Engineer: The target is a pentapeptide repeat protein from Nostocales, possibly a single domain of it: MTGQELLQLYAAGRKDFIRIQLEPGTNLSGANLNNANLCDANLAEVDFTGANLQGANLQNTDLSFSKLIKVNFRRVRRLG

The starting binder is a nanobody: QVQLAESGGGLVQPGGSLRLSCSASGGISDPIYTGWYRQAPGKQRELVASILSVGIDITNYADSVKGRFTISRDNVEKRVYLEMNNLKPEDTAVYYCNAFADDDYYWGQGTQVTVSS

Predicted starting complex, target first:
Amino acid sequence: MTGQELLQLYAAGRKDFIRIQLEPGTNLSGANLNNANLCDANLAEVDFTGANLQGANLQNTDLSFSKLIKVNFRRVRRLG
Amino acid sequence: QVQLAESGGGLVQPGGSLRLSCSASGGISDPIYTGWYRQAPGKQRELVASILSVGIDITNYADSVKGRFTISRDNVEKRVYLEMNNLKPEDTAVYYCNAFADDDYYWGQGTQVTVSS
């Protein structure tokens, strides 16, 4: 899945992104992904600079080497 | 200048246990992300386990270590641990601690874990 596809589906109301795979270098800086379910996702080497992940489910996500500067992690979840 | 330090590596027999520790010196803020990575000879460095500490602790494990390894954080001592149980020869590698704090990533120098008869 590309970052563009992710954002289009999210804007259309989709919250379920369980086990998605993003390419290294995907740019999601400033993206609004609040309450997204990203459980088991491969998010390695993704640019989340300034992204809103408030309320997201990050259980078992791979965030290896991702840019996490100024990310909103308020109320992130690990179940459900 | 911030430096991470790994400890707890060593030689152990198959089925044995080790506890790795990662600590920081030099006054960084509490890391929001800490990961343990390993690299065996001739292989690429791979994620073993990580902990995201953002009000709660959210963990991730490589499939090869699930049920055998546990990552945890001690907020008082400012340490992240990797408890390794039921060790197998394929767990033999240099284990590296990596942390994201103060808008940057820091690495340790690595600690050798050898699982052999």

Where do they meet?

Analyst: At target loops spanning L58 to R78, where hydrophobic L58, L63, F65, L68, F73 and V76 lie among polar residues and arginines. All three CDRs and some framework residues take part. Numbering is sequential along each chain, rather than by an antibody scheme. Every structure and binding effect here is computed, not measured.

Engineer: Take L52N first, in the binder's CDR2. The leucine rests against target L63 and F73.

Analyst: The variant is predicted to bind far more weakly than the start, with no dependable placement on the target. A polar amide probably suits those hydrophobic neighbours poorly.

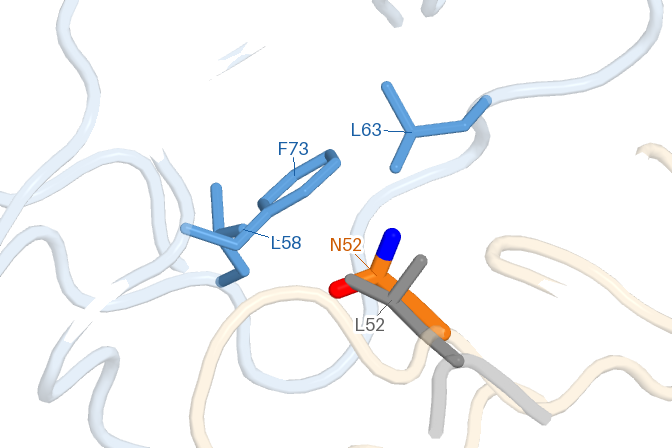
L52N overlaid on the earlier pose near target L58, L63 and F73, with the old side chain gray, the new one orange and the target blue. Throughout, dashed lines are the polar contacts of just the one model drawn; the description keeps to bonds found in a majority of the models.

Engineer: What about I56L? That CDR2 isoleucine lies against target R77 and R78.

Analyst: Predicted binding is about the same, so isoleucine stays. Leucine only grazes target V76 and R78, suggesting that a close fit here matters little.

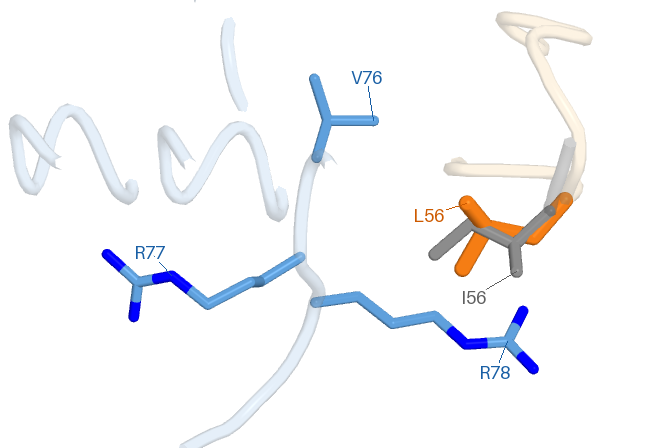
I56L beside target V76, R77 and R78.

Engineer: In CDR1, Y33 touches target L63. What does Y33V do?

Analyst: The modelled interaction gets much weaker, and no reliable pose emerges. Valine may be too short to fill the space the ring occupies.

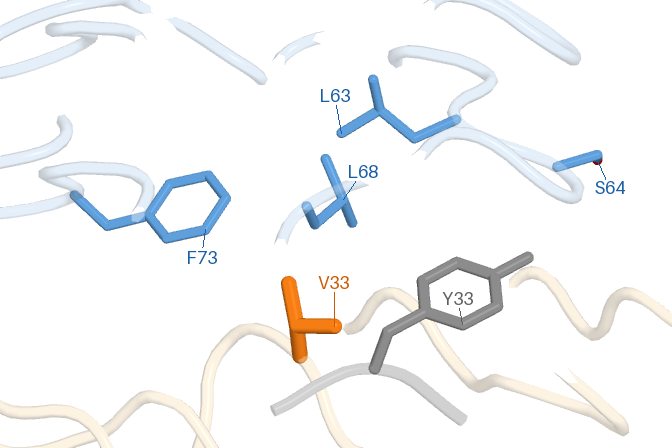
Y33V with target L63, S64, L68 and F73.

Engineer: And Y33W with Y105F? Y33 meets target L63, while Y105, in CDR3, contacts target F65 and S66 and hydrogen-bonds to the S66 backbone.

Analyst: That is a far poorer predicted binder. W33 reaches target L63 and S64, but F105 keeps only F65, and binder I56 loses target R78. The missing hydrogen bond may matter, though this pair cannot separate the mutations.

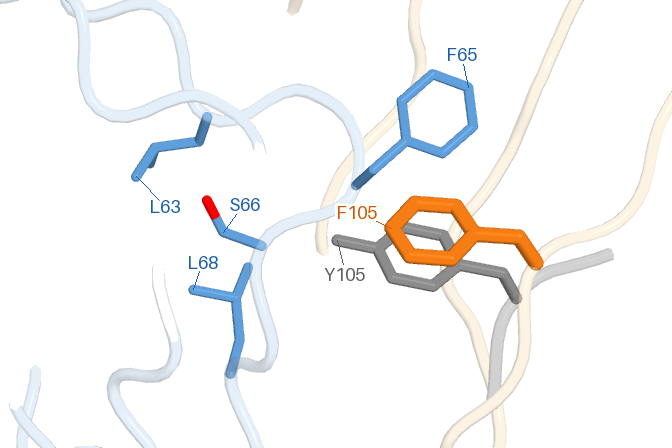
Y105F near target L63, F65, S66 and L68.

Engineer: How about I58N with F100L? The binder's I58, in CDR2, touches target L58 and V76, and its F100, in CDR3, touches L68 and I69.

Analyst: Together they are predicted to destabilize the complex severely, leaving its arrangement uncertain. One adds polarity and the other removes a ring, both at hydrophobic contacts, so either could be responsible.

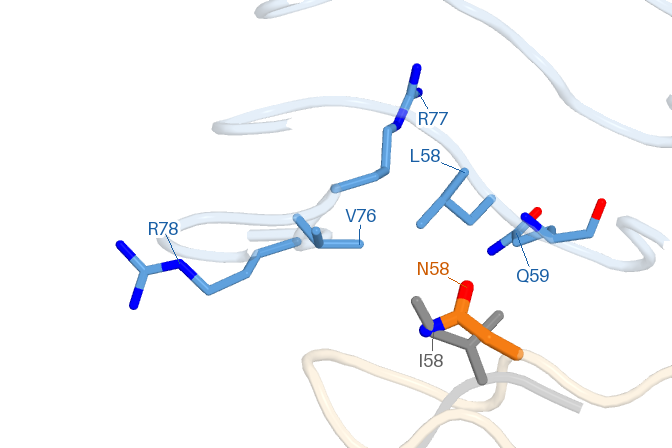
I58N among target L58, Q59, V76, R77 and R78.

Engineer: Suppose the binder's leucine against target L63 and F73 becomes its isomer, L52I.

Analyst: This is predicted to impair binding greatly, and the nanobody finds no convincing position. Hydrophobicity alone seems insufficient: isoleucine branches closer to the backbone and probably fits differently.

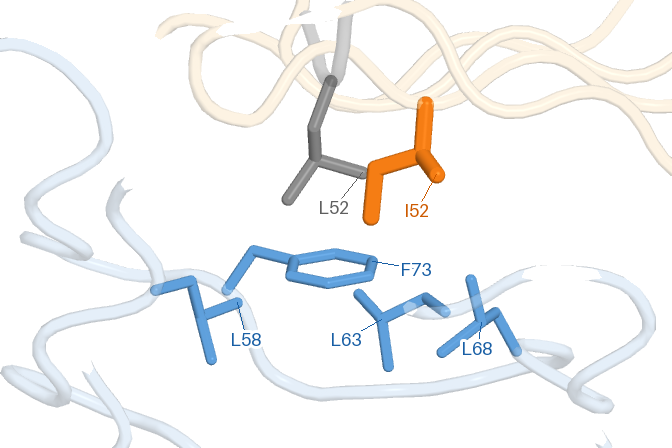
L52I with target L58, L63, L68 and F73.

Engineer: What if L52I comes with Y105H? That alters both the contact with target L63 and F73 and the one with F65 and S66.

Analyst: The modelled interaction is again much weaker, without a trustworthy pose. L52I does that alone, so the variant says little about histidine.

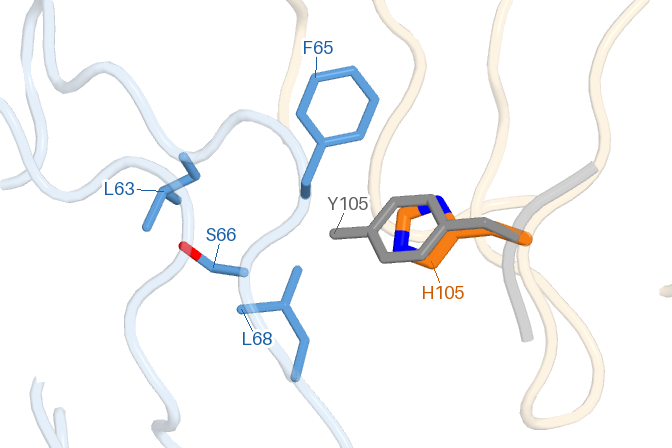
Y105H superimposed on the earlier pose near target L63, F65, S66 and L68.

Engineer: Then Y105F alone, at the tyrosine that touches target F65 and bonds to the S66 backbone?

Analyst: It is predicted to bind far more weakly. The ring still meets F65, but the S66 contact and bond disappear, and a new hydrogen bond from binder Y33 to target S64 does not compensate. Position 105 probably needs a donor that reaches the target backbone. This mutation could also account for the result with Y33W.

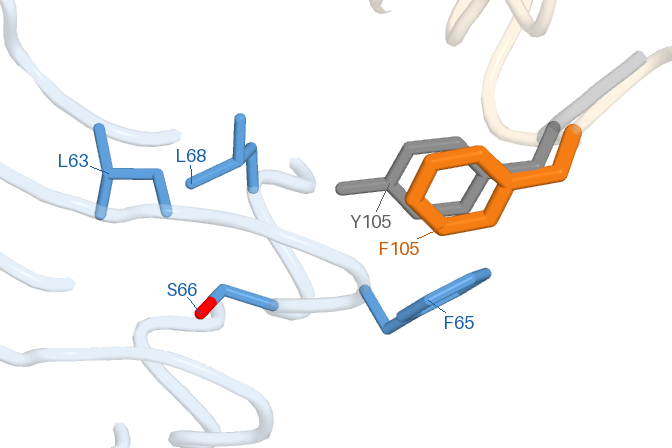
Y105F beside target L63, F65, S66 and L68.

Engineer: In CDR2, I56 meets target R77 and R78, and I58 meets L58 and V76. What about I56G with I58V?

Analyst: The pair is predicted to impair binding. G56 just brushes R78, while V58 touches L58, Q59 and R78 but not V76. Binder I32 loses target L68, and binder D57 loses its backbone hydrogen bond to R78. Shrinking both side chains may loosen the loop, though neither can be blamed individually.

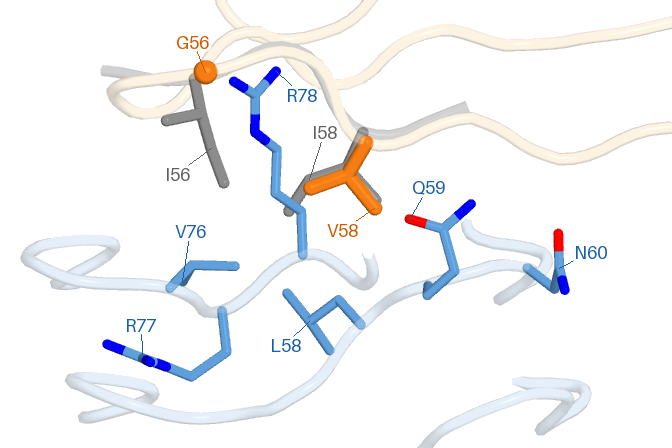
I56G and I58V near target L58, Q59, V76, R77 and R78.

Engineer: And V54S with N98T? V54, in CDR2, sits against target F73 and V76, while N98, in CDR3, hardly reaches F65.

Analyst: This is a much poorer predicted binder, with no settled pose. Serine at a hydrophobic contact is a plausible cause, but N98T may contribute. The start remains the best design so far.

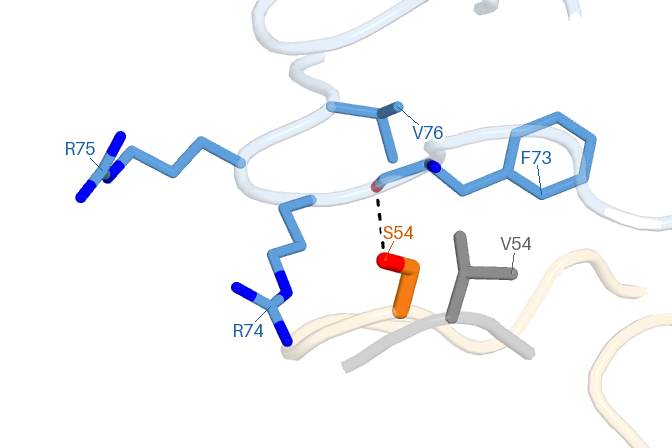
V54S beside target F73, R74, R75 and V76.

Engineer: The binder's G55, also in CDR2, has no lasting target contact. What does G55E do?

Analyst: The modelled interaction gets stronger, making this the best design so far. Glutamate lies against target R74 and hydrogen-bonds to the R75 backbone. Those added contacts probably help, and a negative charge should suit this arginine-rich stretch, although no salt bridge is evident.

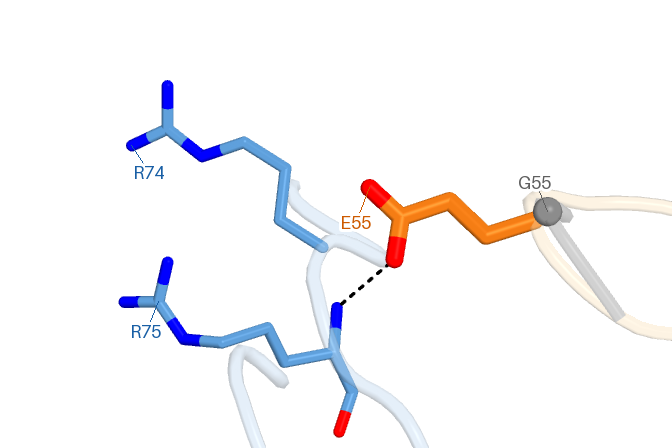
G55E with target R74 and R75.

Engineer: On top of that, I28K in CDR1 and A101V in CDR3? Neither original residue steadily touches the target.

Analyst: The variant is predicted to bind more tightly, so both join G55E in the best design so far. Neither new side chain makes steady contact either, so contacts don't explain the gain, and its source could be either mutation or both.

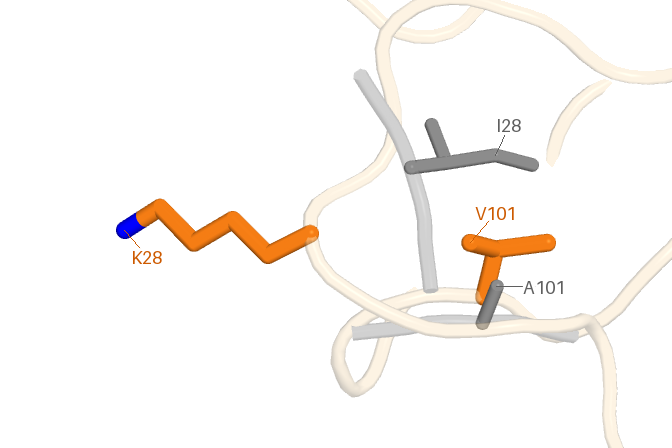
I28K and A101V, with no target residue close enough to draw.

Engineer: What about S29N, at another CDR1 position without a steady target contact?

Analyst: Predicted binding is essentially unchanged, and serine is kept. Asparagine also stays out of the interface, which probably explains the indifference.

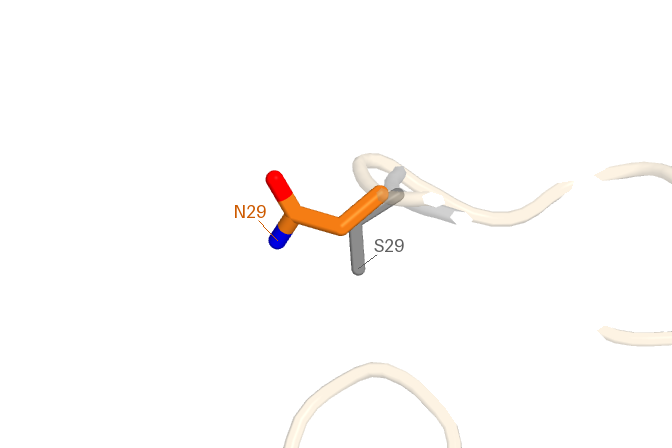
S29N, with no target residue near enough to show.

Engineer: Consider I58M with D103I. Binder I58 touches target L58 and V76, and D103, in CDR3, touches I69.

Analyst: The modelled interaction is about as strong as before, so neither is adopted. M58 keeps its partners and adds R77 and R78, I103 still meets I69, and binder T59 gains hydrogen bonds to target Q59. Extra contacts need not bring a predicted gain, though the two mutations might offset each other.

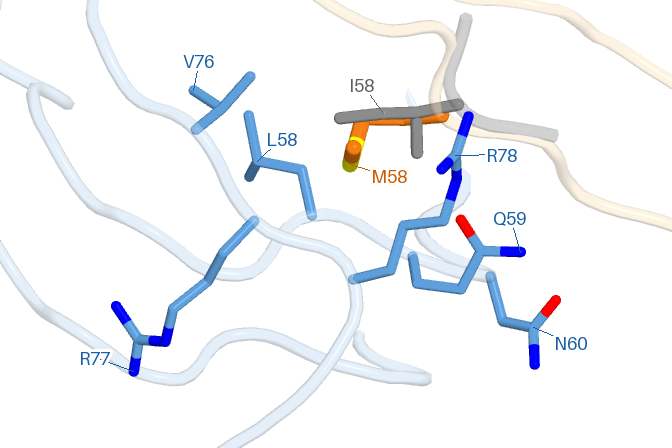
I58M among target L58, Q59, V76, R77 and R78.

Engineer: In the best design so far, I32 in CDR1 contacts target L68. How does I32L fare?

Analyst: It is neither a better nor a poorer predicted binder, and isoleucine stays. Leucine reaches both L68 and F73. Binder V54 gains target V76 and binder I58 gains R78, but E55 loses R74, so the shifts may roughly cancel.

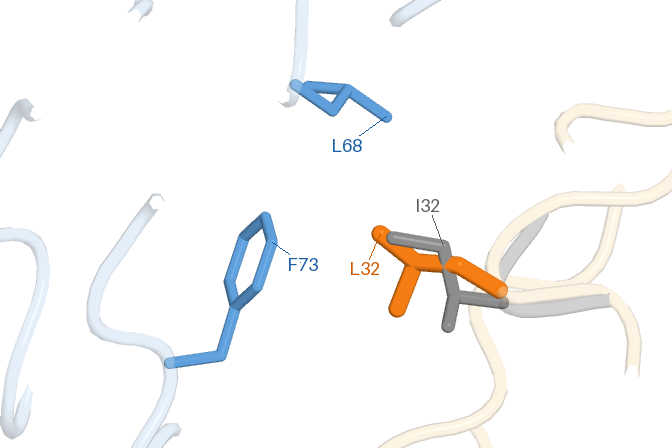
I32L beside target L68 and F73.

Engineer: What about Y33G with L52R? Both original residues touch target L63, and L52 also meets F73.

Analyst: They are predicted to destabilize the complex greatly, and no credible pose remains. Removing a ring and putting a charge against hydrophobic residues could each be harmful, consistent with the single mutations at these positions.

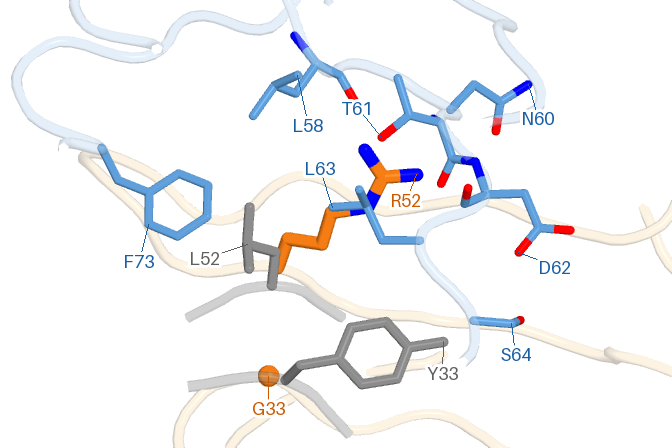
L52R and Y33G overlaid on the earlier pose near target L58, L63, S64 and F73.

Engineer: Binder V54 now contacts just target F73. What does V54F do?

Analyst: The modelled interaction gets weaker. Phenylalanine touches F73 and R74, and binder Y33 gains target L68 and a bond to the S64 backbone. However, binder I32 loses L68 and I56 loses R77. The bulky ring probably nudges neighbouring residues out of place.

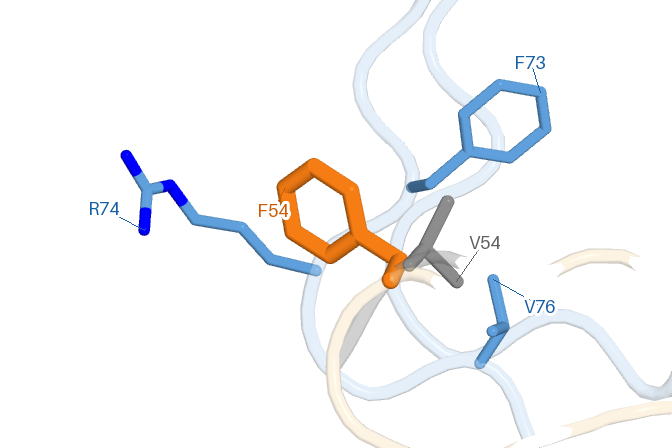
V54F with target F73, R74 and V76.

Engineer: And I32L with Y105R? I32 touches target L68, while Y105 contacts F65 and S66 and bonds to the S66 backbone.

Analyst: Predicted binding holds about level, so neither is carried forward. L32 meets L68 and F73. R105 keeps F65 and hydrogen-bonds to the backbones of L63 and S66. Binder Y33 gains L68 and bonds to the L63 and S64 backbones, while E55 loses R74. Since I32L alone is neutral, arginine seems tolerated, probably because it can donate the bond that phenylalanine cannot.

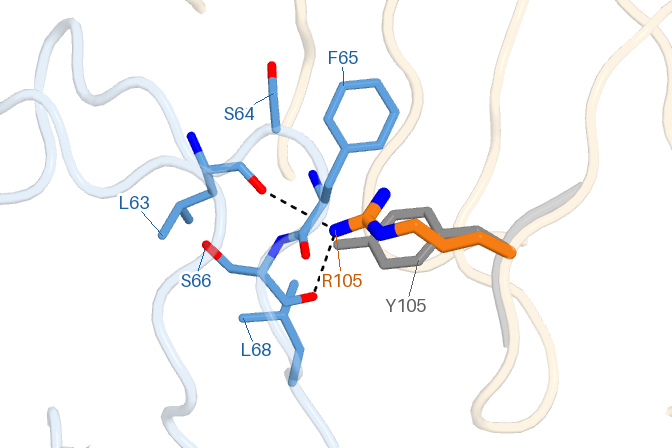
Y105R near target L63, S64, F65, S66 and L68.

Engineer: Which design comes out best overall?

Analyst: The one carrying I28K, G55E and A101V, a far better predicted binder than the start, with a confidently modelled interface: QVQLAESGGGLVQPGGSLRLSCSASGGKSDPIYTGWYRQAPGKQRELVASILSVEIDITNYADSVKGRFTISRDNVEKRVYLEMNNLKPEDTAVYYCNAFVDDDYYWGQGTQVTVSS

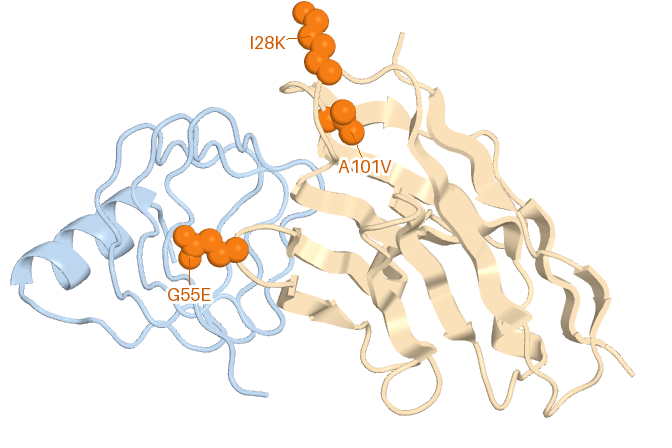
The final complex, with the target pale blue, the binder pale orange and the mutated side chains as orange spheres.

Engineer: So what does this target want from a binder?

Analyst: The predictions favor close-fitting cover for its hydrophobic residues: binder L52 against target L63 and F73, Y33 against L63, and a compact V54 against F73. They also favor keeping hydrophobic residues at binder 32, 58 and 100, although the evidence for the last two comes from paired mutations.

Among polar contacts, they favor glutamate at binder 55, beside target R74 and R75, and a donor at 105, tyrosine or apparently arginine, for the S66 backbone. Framework Y37, N60 and W107, along with D57 in CDR2, also contact the target but are untested. K28 and V101 are favored as a pair, for unclear reasons, while binder 29 and 56 accept conservative swaps.

The predictions argue against polar or beta-branched residues at binder 52, a small side chain at 33, a bulky ring at 54, and losing the hydrogen-bond donor at 105.